Biochemist: The binder covers a stretch of strands and loops on a Fusobacterium YwqK family antitoxin, a surface rich in aromatic side chains with charged ones at its edges.

The target is: MKKILCFFSLIFSFSFSQNIKLEESNGILLNKENKKPFTGTLKDGKDRQYFHKGRADGKWLSFYSNGKLKTIENWKDGKLDGKYIVYTEEGKKYMEIFYDKGIEDGHYKLFNLDGSPRIVGRFKNGKATGKWKRYN

The starting minibinder is: SARALLERLERSVERYRGSIDGKRYRGFAAWARVLLDEWGDSDDPDARRDAASLIAPLANRALRRLESR

Co-folded model of the target and the binder:
């Protein structure tokens, strides 16, 4: 029962081949040794996650084990901003969500594996708006 | 059930709302809630099944990431 000191943040530690140890404190990625916000790209295989002053930033990429692109996430100043895209292992778009400064705003699209639409809707300022349509 | 899994995901996303993964999965929880609200109690059993089949795997994957910390 020694979790009282951590109730305001989640600490998450990273290790990678560059011998830099990192930890996440409430969404800020820190160098564990000097406690300074990290700027740089975390790489794991082909996966890439950029940080600017400890905040998620830029285009984040993840890949399937077969080497094909799996996700694109767009971050700005620690918040999702722009498209969030998921692909199938065959390289077709599976899901697309739009964010504006960390909040769902814009199209939501889900696709069948053959590329046809499955569900389409829209968010405005984090709330579903308009008609959400389920295809066949 | 897909409803129970989504409720658990919503709690987990709120618990970790300041973290990178909490921010990452908030949107997934939001649209999954829309699907459940729109079609979870539909008179059309295919619509209910379709909603559940999308929500459950998503919620399980997200919870695994969020609660492994």
């Amino acid at each position: 029962m020694k979790k009282i000191l951590c109730f305001f943040s989640l600490i998450f530690s990273f290790s990678f081949s560059q011998n830099i140890k990192l930890e996440e404190s409430n969404g800020i990625l820190l160098n564990k040794e000097n406690k300074k916000p990290f700027t740089g790209t975390l790489k794991d295989g082909k996966d890439r996650q950029y940080f600017h002053k400890g905040r998620a930033d830029g285009k984040w990429l993840s890949f399937y084990s077969n080497g094909k692109l799996k996700t694109i996430e767009n971050w700005k100043d620690g918040k999702l901003d722009g498209k969030y895209i998921v692909y199938t292992e065959e390289g077709k778009k599976y899901m697309e969500i739009f964010y504006d400064k960390g909040i769902e705003d814009g199209h939501y699209k889900l696709f069948n594996l053959d590329g046809s639409p499955r569900i389409v809707g829209r968010f405005k300022n984090g709330k579903a708006t308009g008609k959400w349509k389920r295809y066949n | 059930s897909a409803r129970a899994l989504l409720e658990r995901l919503e709690r987990s996303v709120e618990r970790y709302r300041g973290s990178i993964d909490g921010k990452r999965y908030r949107g997934f929880a939001a649209w999954a809630r829309v699907l459940l609200d729109e079609w979870g109690d539909s008179d059309d059993p295919d619509a209910r099944r379709d909603a559940a089949s999308l929500i459950a795997p998503l919620a399980n994957r997200a919870l695994r990431r969020l609660e492994s910390r």

How do they meet?

Structural biologist: The binder's second helix lays Phe28, Trp31, Val34 and Trp39 along that surface. Its Arg24, Arg26 and Asp50 pair with the target's Glu73, Glu104 and Arg118/Arg134, respectively. All structures and outcomes here are computed, with nothing measured in a lab.

Biochemist: What does R69S do, at the binder's tail?

Structural biologist: It is predicted to be harmless, but brings no gain and is not kept. Arg69 has no steady partner, and serine only grazes the target's Ser9, Ile11 and Phe12.

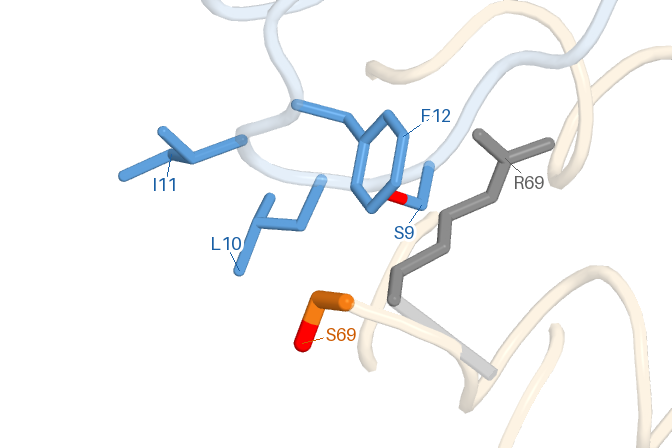
R69S near target Ser9, Ile11 and Phe12, with the old side chain gray, the new one orange and target residues blue. Only one of the repeated predictions is pictured each time, with dashes for its possible hydrogen bonds; the description keeps to bonds found in a majority of the models.

Biochemist: And G27V with A47W, in the second and third helices?

Structural biologist: That variant scores below the start. Gly27's backbone hydrogen bond to target Glu104 gives way to valine packing against Tyr84 and Tyr99, while Trp47 meets target Arg118 instead of Arg134. The binder shifts, perhaps to fit the added bulk.

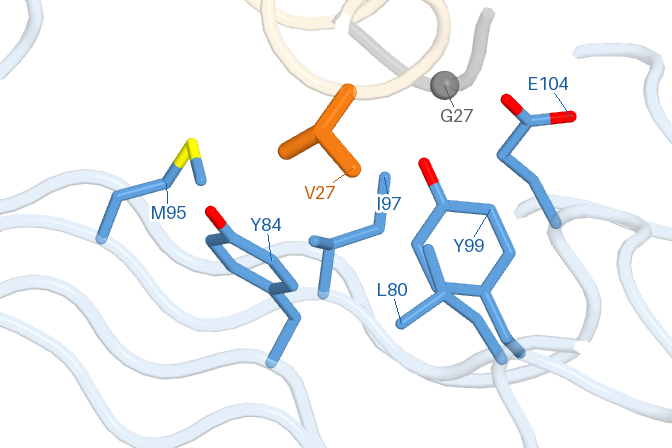
G27V with target Tyr84, Tyr99 and Glu104.

Biochemist: What about V34T and D50S, in the same helices?

Structural biologist: Predicted affinity decreases sharply. No reliable pose emerges, so explanations are tentative. Threonine brings a hydroxyl to where valine touched the target's Phe123, Ala128 and Trp132, and serine lacks the charge for Asp50's salt bridges.

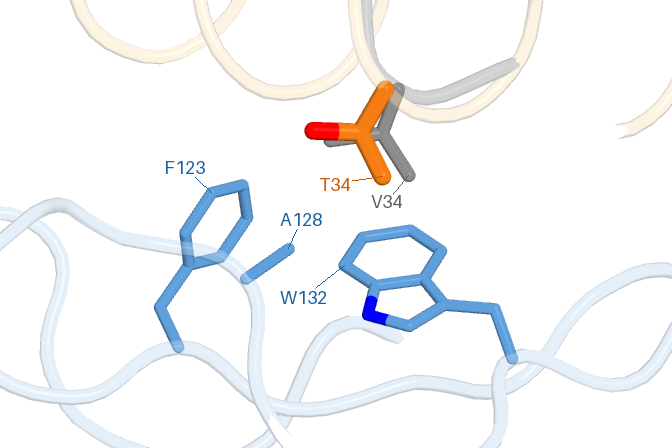
V34T overlaid on the earlier pose, with target Phe123, Ala128 and Trp132.

Biochemist: How about Y16R in the first helix and P57D in the third?

Structural biologist: The pair is predicted to be helpful and becomes the best design so far. Position 16 has no steady contact either way, but Asp57 hydrogen-bonds to target Tyr94, where proline had no partner. Removing proline may also steady the helix, though neither edit is tested alone.

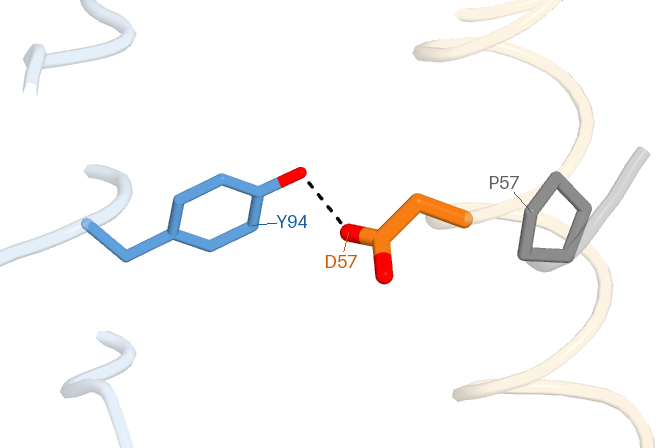
P57D with target Tyr94.

Biochemist: On that design, what do R16I, G27Q and E38K do?

Structural biologist: They score far below it. Ile16 stays off the target, and Lys38 rests on target Trp132 as glutamate did. Gln27 reaches target Leu80 and Tyr99, but the backbone bond to Glu104 goes, as does binder Arg26's salt bridge there. Crowding at position 27 is a plausible cause.

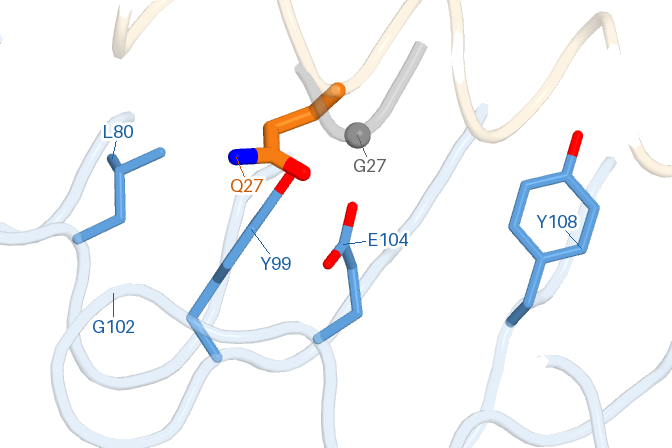
G27Q with target Leu80, Tyr99 and Glu104.

Biochemist: And K23W in the second helix, with A47Q and D57R in the third?

Structural biologist: This variant is far inferior by the score. Lys23 lay against target Trp75 and hydrogen-bonded to Gly78's backbone. In a different pose, tryptophan occupies the target's Tyr84, Met95 and Ile97 patch instead, and positions 47 and 57 lose their partners.

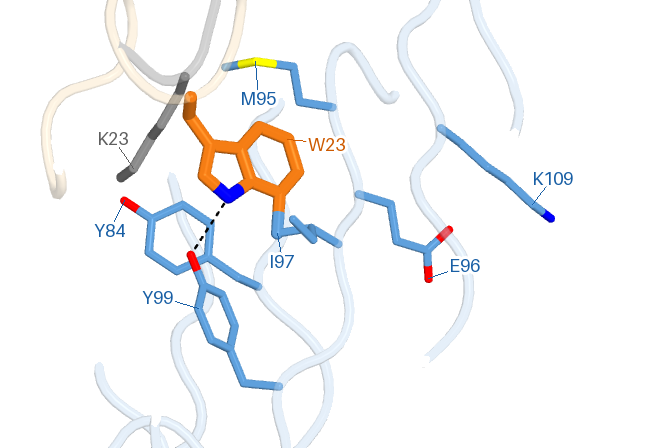
K23W with target Tyr84, Met95 and Ile97, the old binder overlaid on the new pose.

Biochemist: What does F28W do alone, in the second helix?

Structural biologist: It is predicted to be harmful here. The larger ring hydrogen-bonds to target Tyr84 and keeps Met95, but gives up Ile97, and binder Arg24 slips off target Trp75. The new bond apparently does not cover those losses.

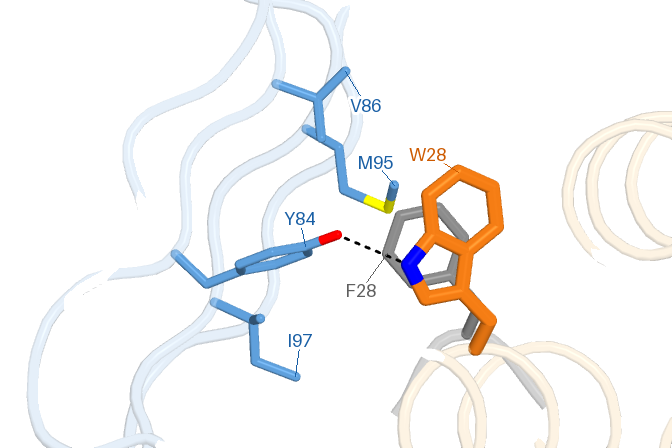
F28W with target Tyr84, Met95 and Ile97.

Biochemist: And E38L, further along that helix?

Structural biologist: Predicted affinity is essentially unchanged, so Glu38 stays. Both side chains lean on target Trp132, suggesting that this contact needs no negative charge.

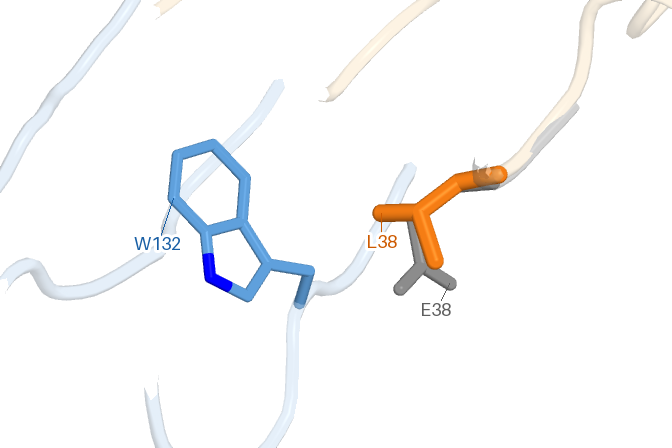
E38L with target Trp132.

Biochemist: What about S19D, in the loop before that helix, with D50Y?

Structural biologist: Together they score far below the best design so far. Tyr50 packs against the target's Arg118, Ile119 and Arg134 but cannot form salt bridges. Asp19 brings a like charge near target Glu24, and the neighboring binder residues Gly18 and Ile20 lose backbone hydrogen bonds. Either edit could be responsible.

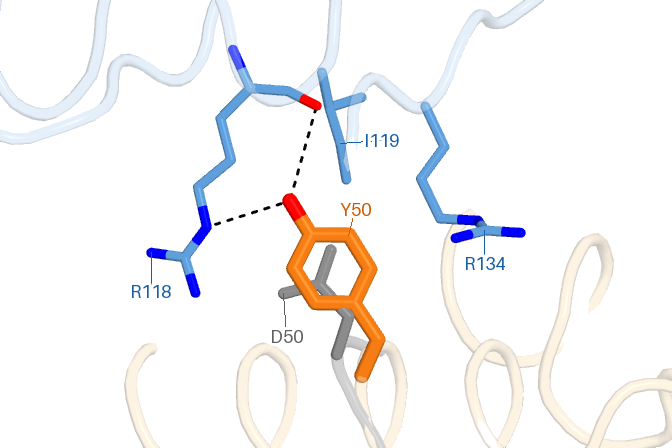
D50Y with target Arg118, Ile119 and Arg134.

Biochemist: How do L54F and R61Y fare in the third helix?

Structural biologist: They score about level and are not kept. Phe54 retains target Leu110, trading Arg118 and Ile119 for Met95. Tyr61 gives up arginine's hydrogen bond to target Tyr64 and its packing on Tyr94, so this end seems adaptable.

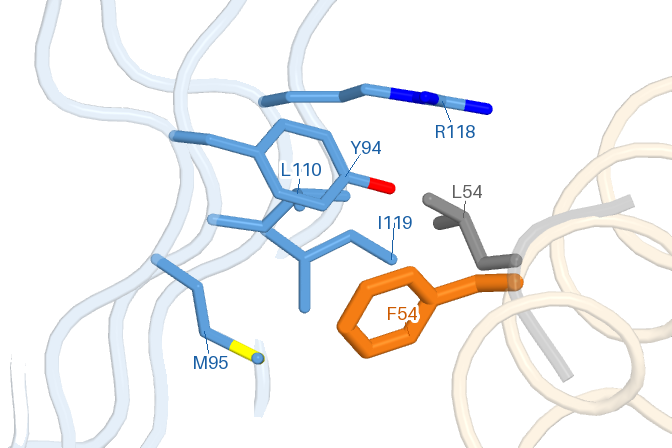
L54F with target Met95, Leu110, Arg118 and Ile119.

Biochemist: And R26F, in the second helix, with D50A?

Structural biologist: Predicted affinity decreases greatly. The pose changes, with Phe26 lying against target Glu104 and Phe123, and Ala50 finding no steady partner. Salt bridges vanish at both positions, and nonpolar packing seems a poor substitute.

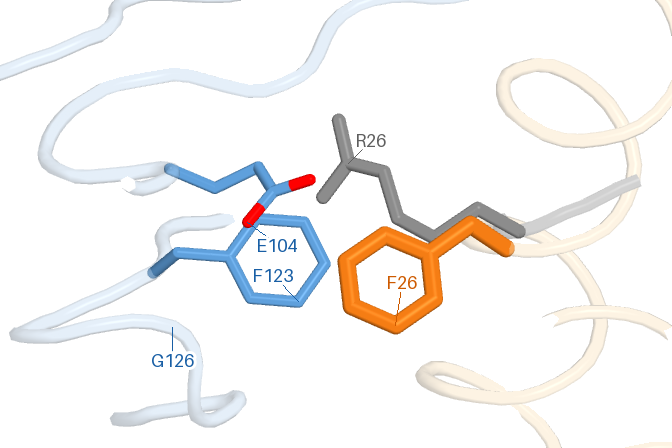
R26F with target Glu104 and Phe123, the old binder overlaid on the new pose.

Biochemist: What about R26Q, G27M and E38Y?

Structural biologist: The combination is predicted to be very harmful. Neutral Gln26 loses the salt bridge to target Glu104 and merely brushes Gly102. Met27 packs against target Tyr99 and Glu104 in place of glycine's backbone bond. Tyr38 keeps target Trp132, so suspicion falls more on the other edits.

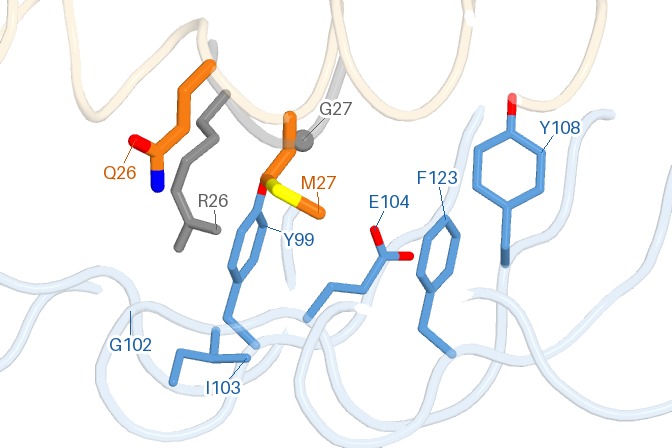
G27M and R26Q with target Tyr99, Gly102 and Glu104.

Biochemist: And K23L and W39L in the second helix, with A47E?

Structural biologist: That variant scores far below the best design so far. The binder settles differently, with Leu23 on the target's Tyr84, Met95 and Ile97, as tryptophan was. Leu39 loses the broad contact with target Ile119, Trp132, Lys133 and Arg134, and Glu47 has no steady partner.

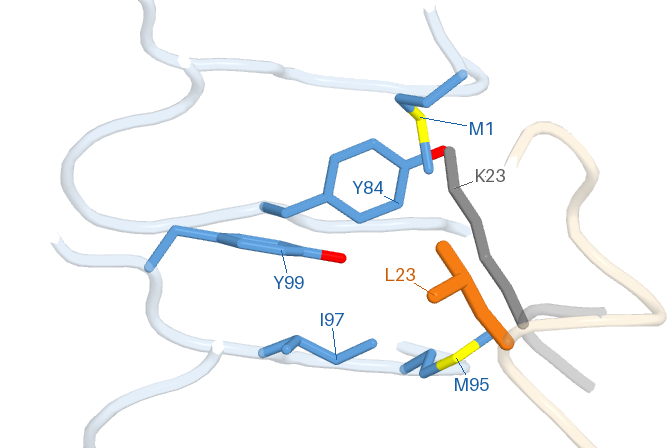
K23L with target Tyr84, Met95 and Ile97, the old binder overlaid on the new pose.

Biochemist: What does W31F do, midway along the second helix?

Structural biologist: Predicted affinity increases, making this the best design so far. Phenylalanine keeps the target's Met95, Tyr108, Leu110 and Trp132, and exchanges Lys109 for Ile119. The smaller, wholly nonpolar ring probably fits this hydrophobic hollow more comfortably.

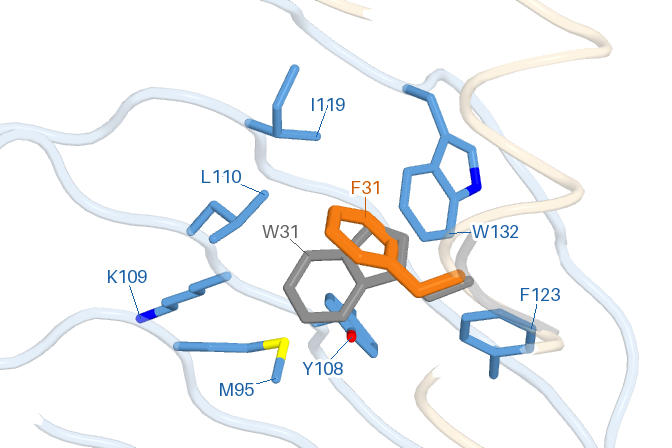
W31F with target Met95, Tyr108, Leu110, Ile119 and Trp132.

Biochemist: From there, how about R24A in the second helix and R64Y in the third?

Structural biologist: The pair is inferior by the score. Alanine still touches target Trp75 but loses the salt bridge to Glu73. That is the likelier cause, since position 64 has no steady contact before or after.

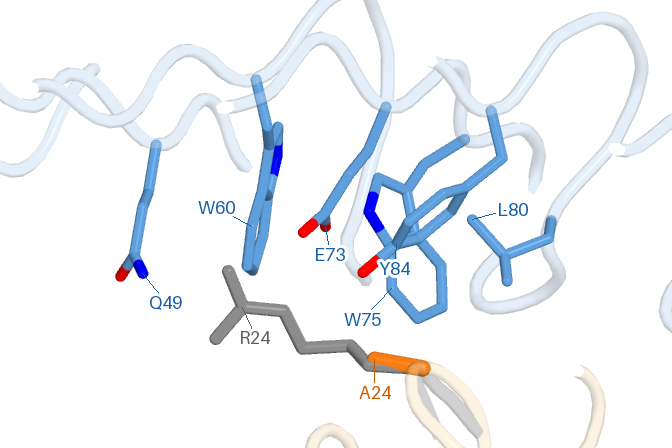
R24A with target Glu73 and Trp75.

Biochemist: What does F28W do with Phe31 in place?

Structural biologist: Here it is predicted to be harmless, without gain, so Phe28 stays. Tryptophan again trades target Ile97 for a hydrogen bond to Tyr84, and binder Arg26 regains a bond to target Gly102's backbone. The smaller ring a turn away may leave it more room.

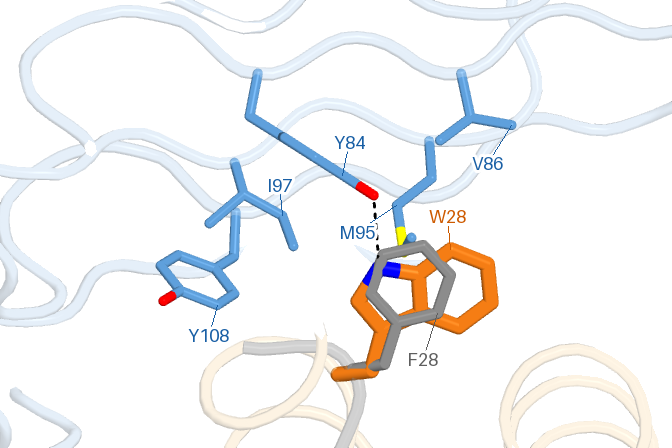
F28W with target Tyr84, Met95 and Ile97.

Biochemist: And W39R with L54V?

Structural biologist: Predicted affinity decreases steeply. Arg39 only skims target Trp132 and Arg134, whose charge may repel it, and binder Asp44 loses its salt bridge to Arg134. The shorter Val54 keeps target Leu110 but no longer reaches Arg118 or Ile119.

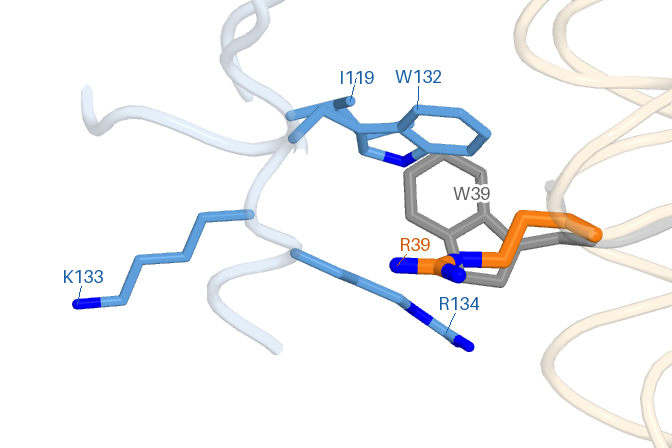
W39R with target Ile119, Trp132, Lys133 and Arg134.

Biochemist: How about R24Y and D57G?

Structural biologist: They are far inferior by the score. Tyr24 hydrogen-bonds to target Tyr84 but forfeits the Glu73 salt bridge, while binder Phe28 loses its contact with Tyr84. Gly57 drops the bond to target Tyr94 and may loosen the helix.

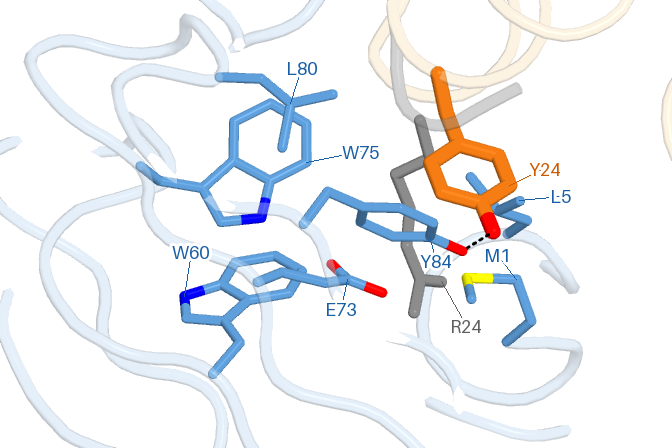
R24Y with target Glu73, Trp75 and Tyr84.

Biochemist: And S19T, F28W and R69S together?

Structural biologist: This variant scores above the best design so far and replaces it. Trp28 hydrogen-bonds to target Tyr84 and packs against Val86 as well as Tyr84 and Met95, while binder Leu58 moves from target Met95 to Leu110. Thr19 and Ser69 have no steady contacts. F28W alone brought no gain, so the contacts do not settle the credit.

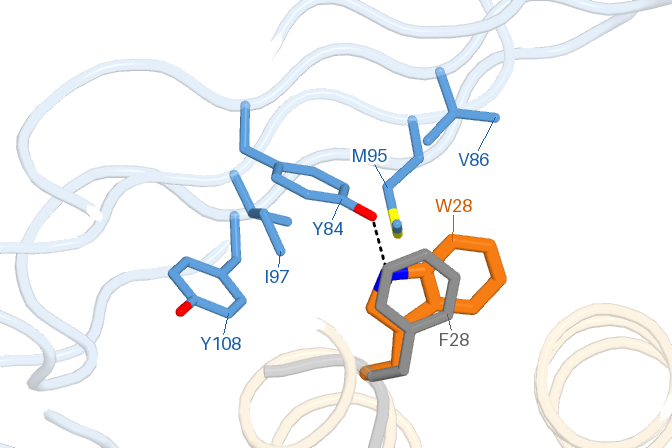
F28W with target Tyr84, Val86 and Met95.

Biochemist: Which design is best overall?

Structural biologist: That one, carrying Y16R, S19T, F28W, W31F, P57D and R69S. It scores far above the start, with a confidently predicted interface.

Its sequence is: SARALLERLERSVERRRGTIDGKRYRGWAAFARVLLDEWGDSDDPDARRDAASLIADLANRALRRLESS

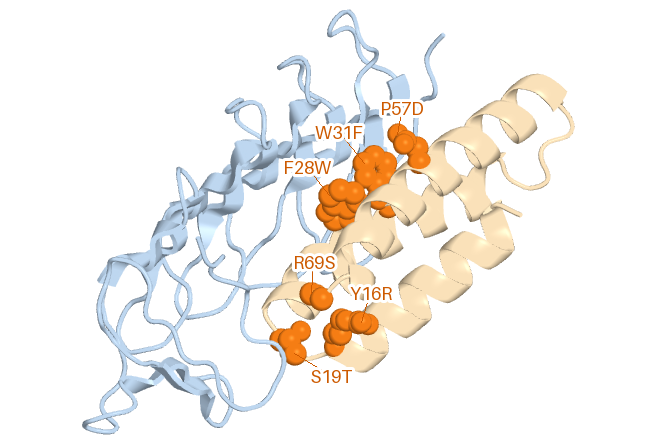
The final complex, target pale blue and binder pale orange, with side chains that differ from the start as orange spheres.

Biochemist: So what does this target want from a binder?

Structural biologist: The predictions favor a nonpolar helix face bordered by matched charges. On the binder, that means an aromatic ring at 28 against target Tyr84 and Met95, phenylalanine rather than tryptophan at 31, and Val34 and Trp39 around target Trp132. Binder Lys23 lies along target Trp75, Arg24 and Arg26 pair with target Glu73 and Glu104, and Asp44 and Asp50 meet the target's arginines. Aspartate at 57 suits target Tyr94. Position 38 accepts leucine, and 54 appears to accept another large nonpolar residue.

The predictions argue against adding a side chain at Gly27, making Lys23 hydrophobic, replacing Trp39, or removing the charges at 24, 26 and 50. Those warnings come from combined edits, so each position's share remains uncertain.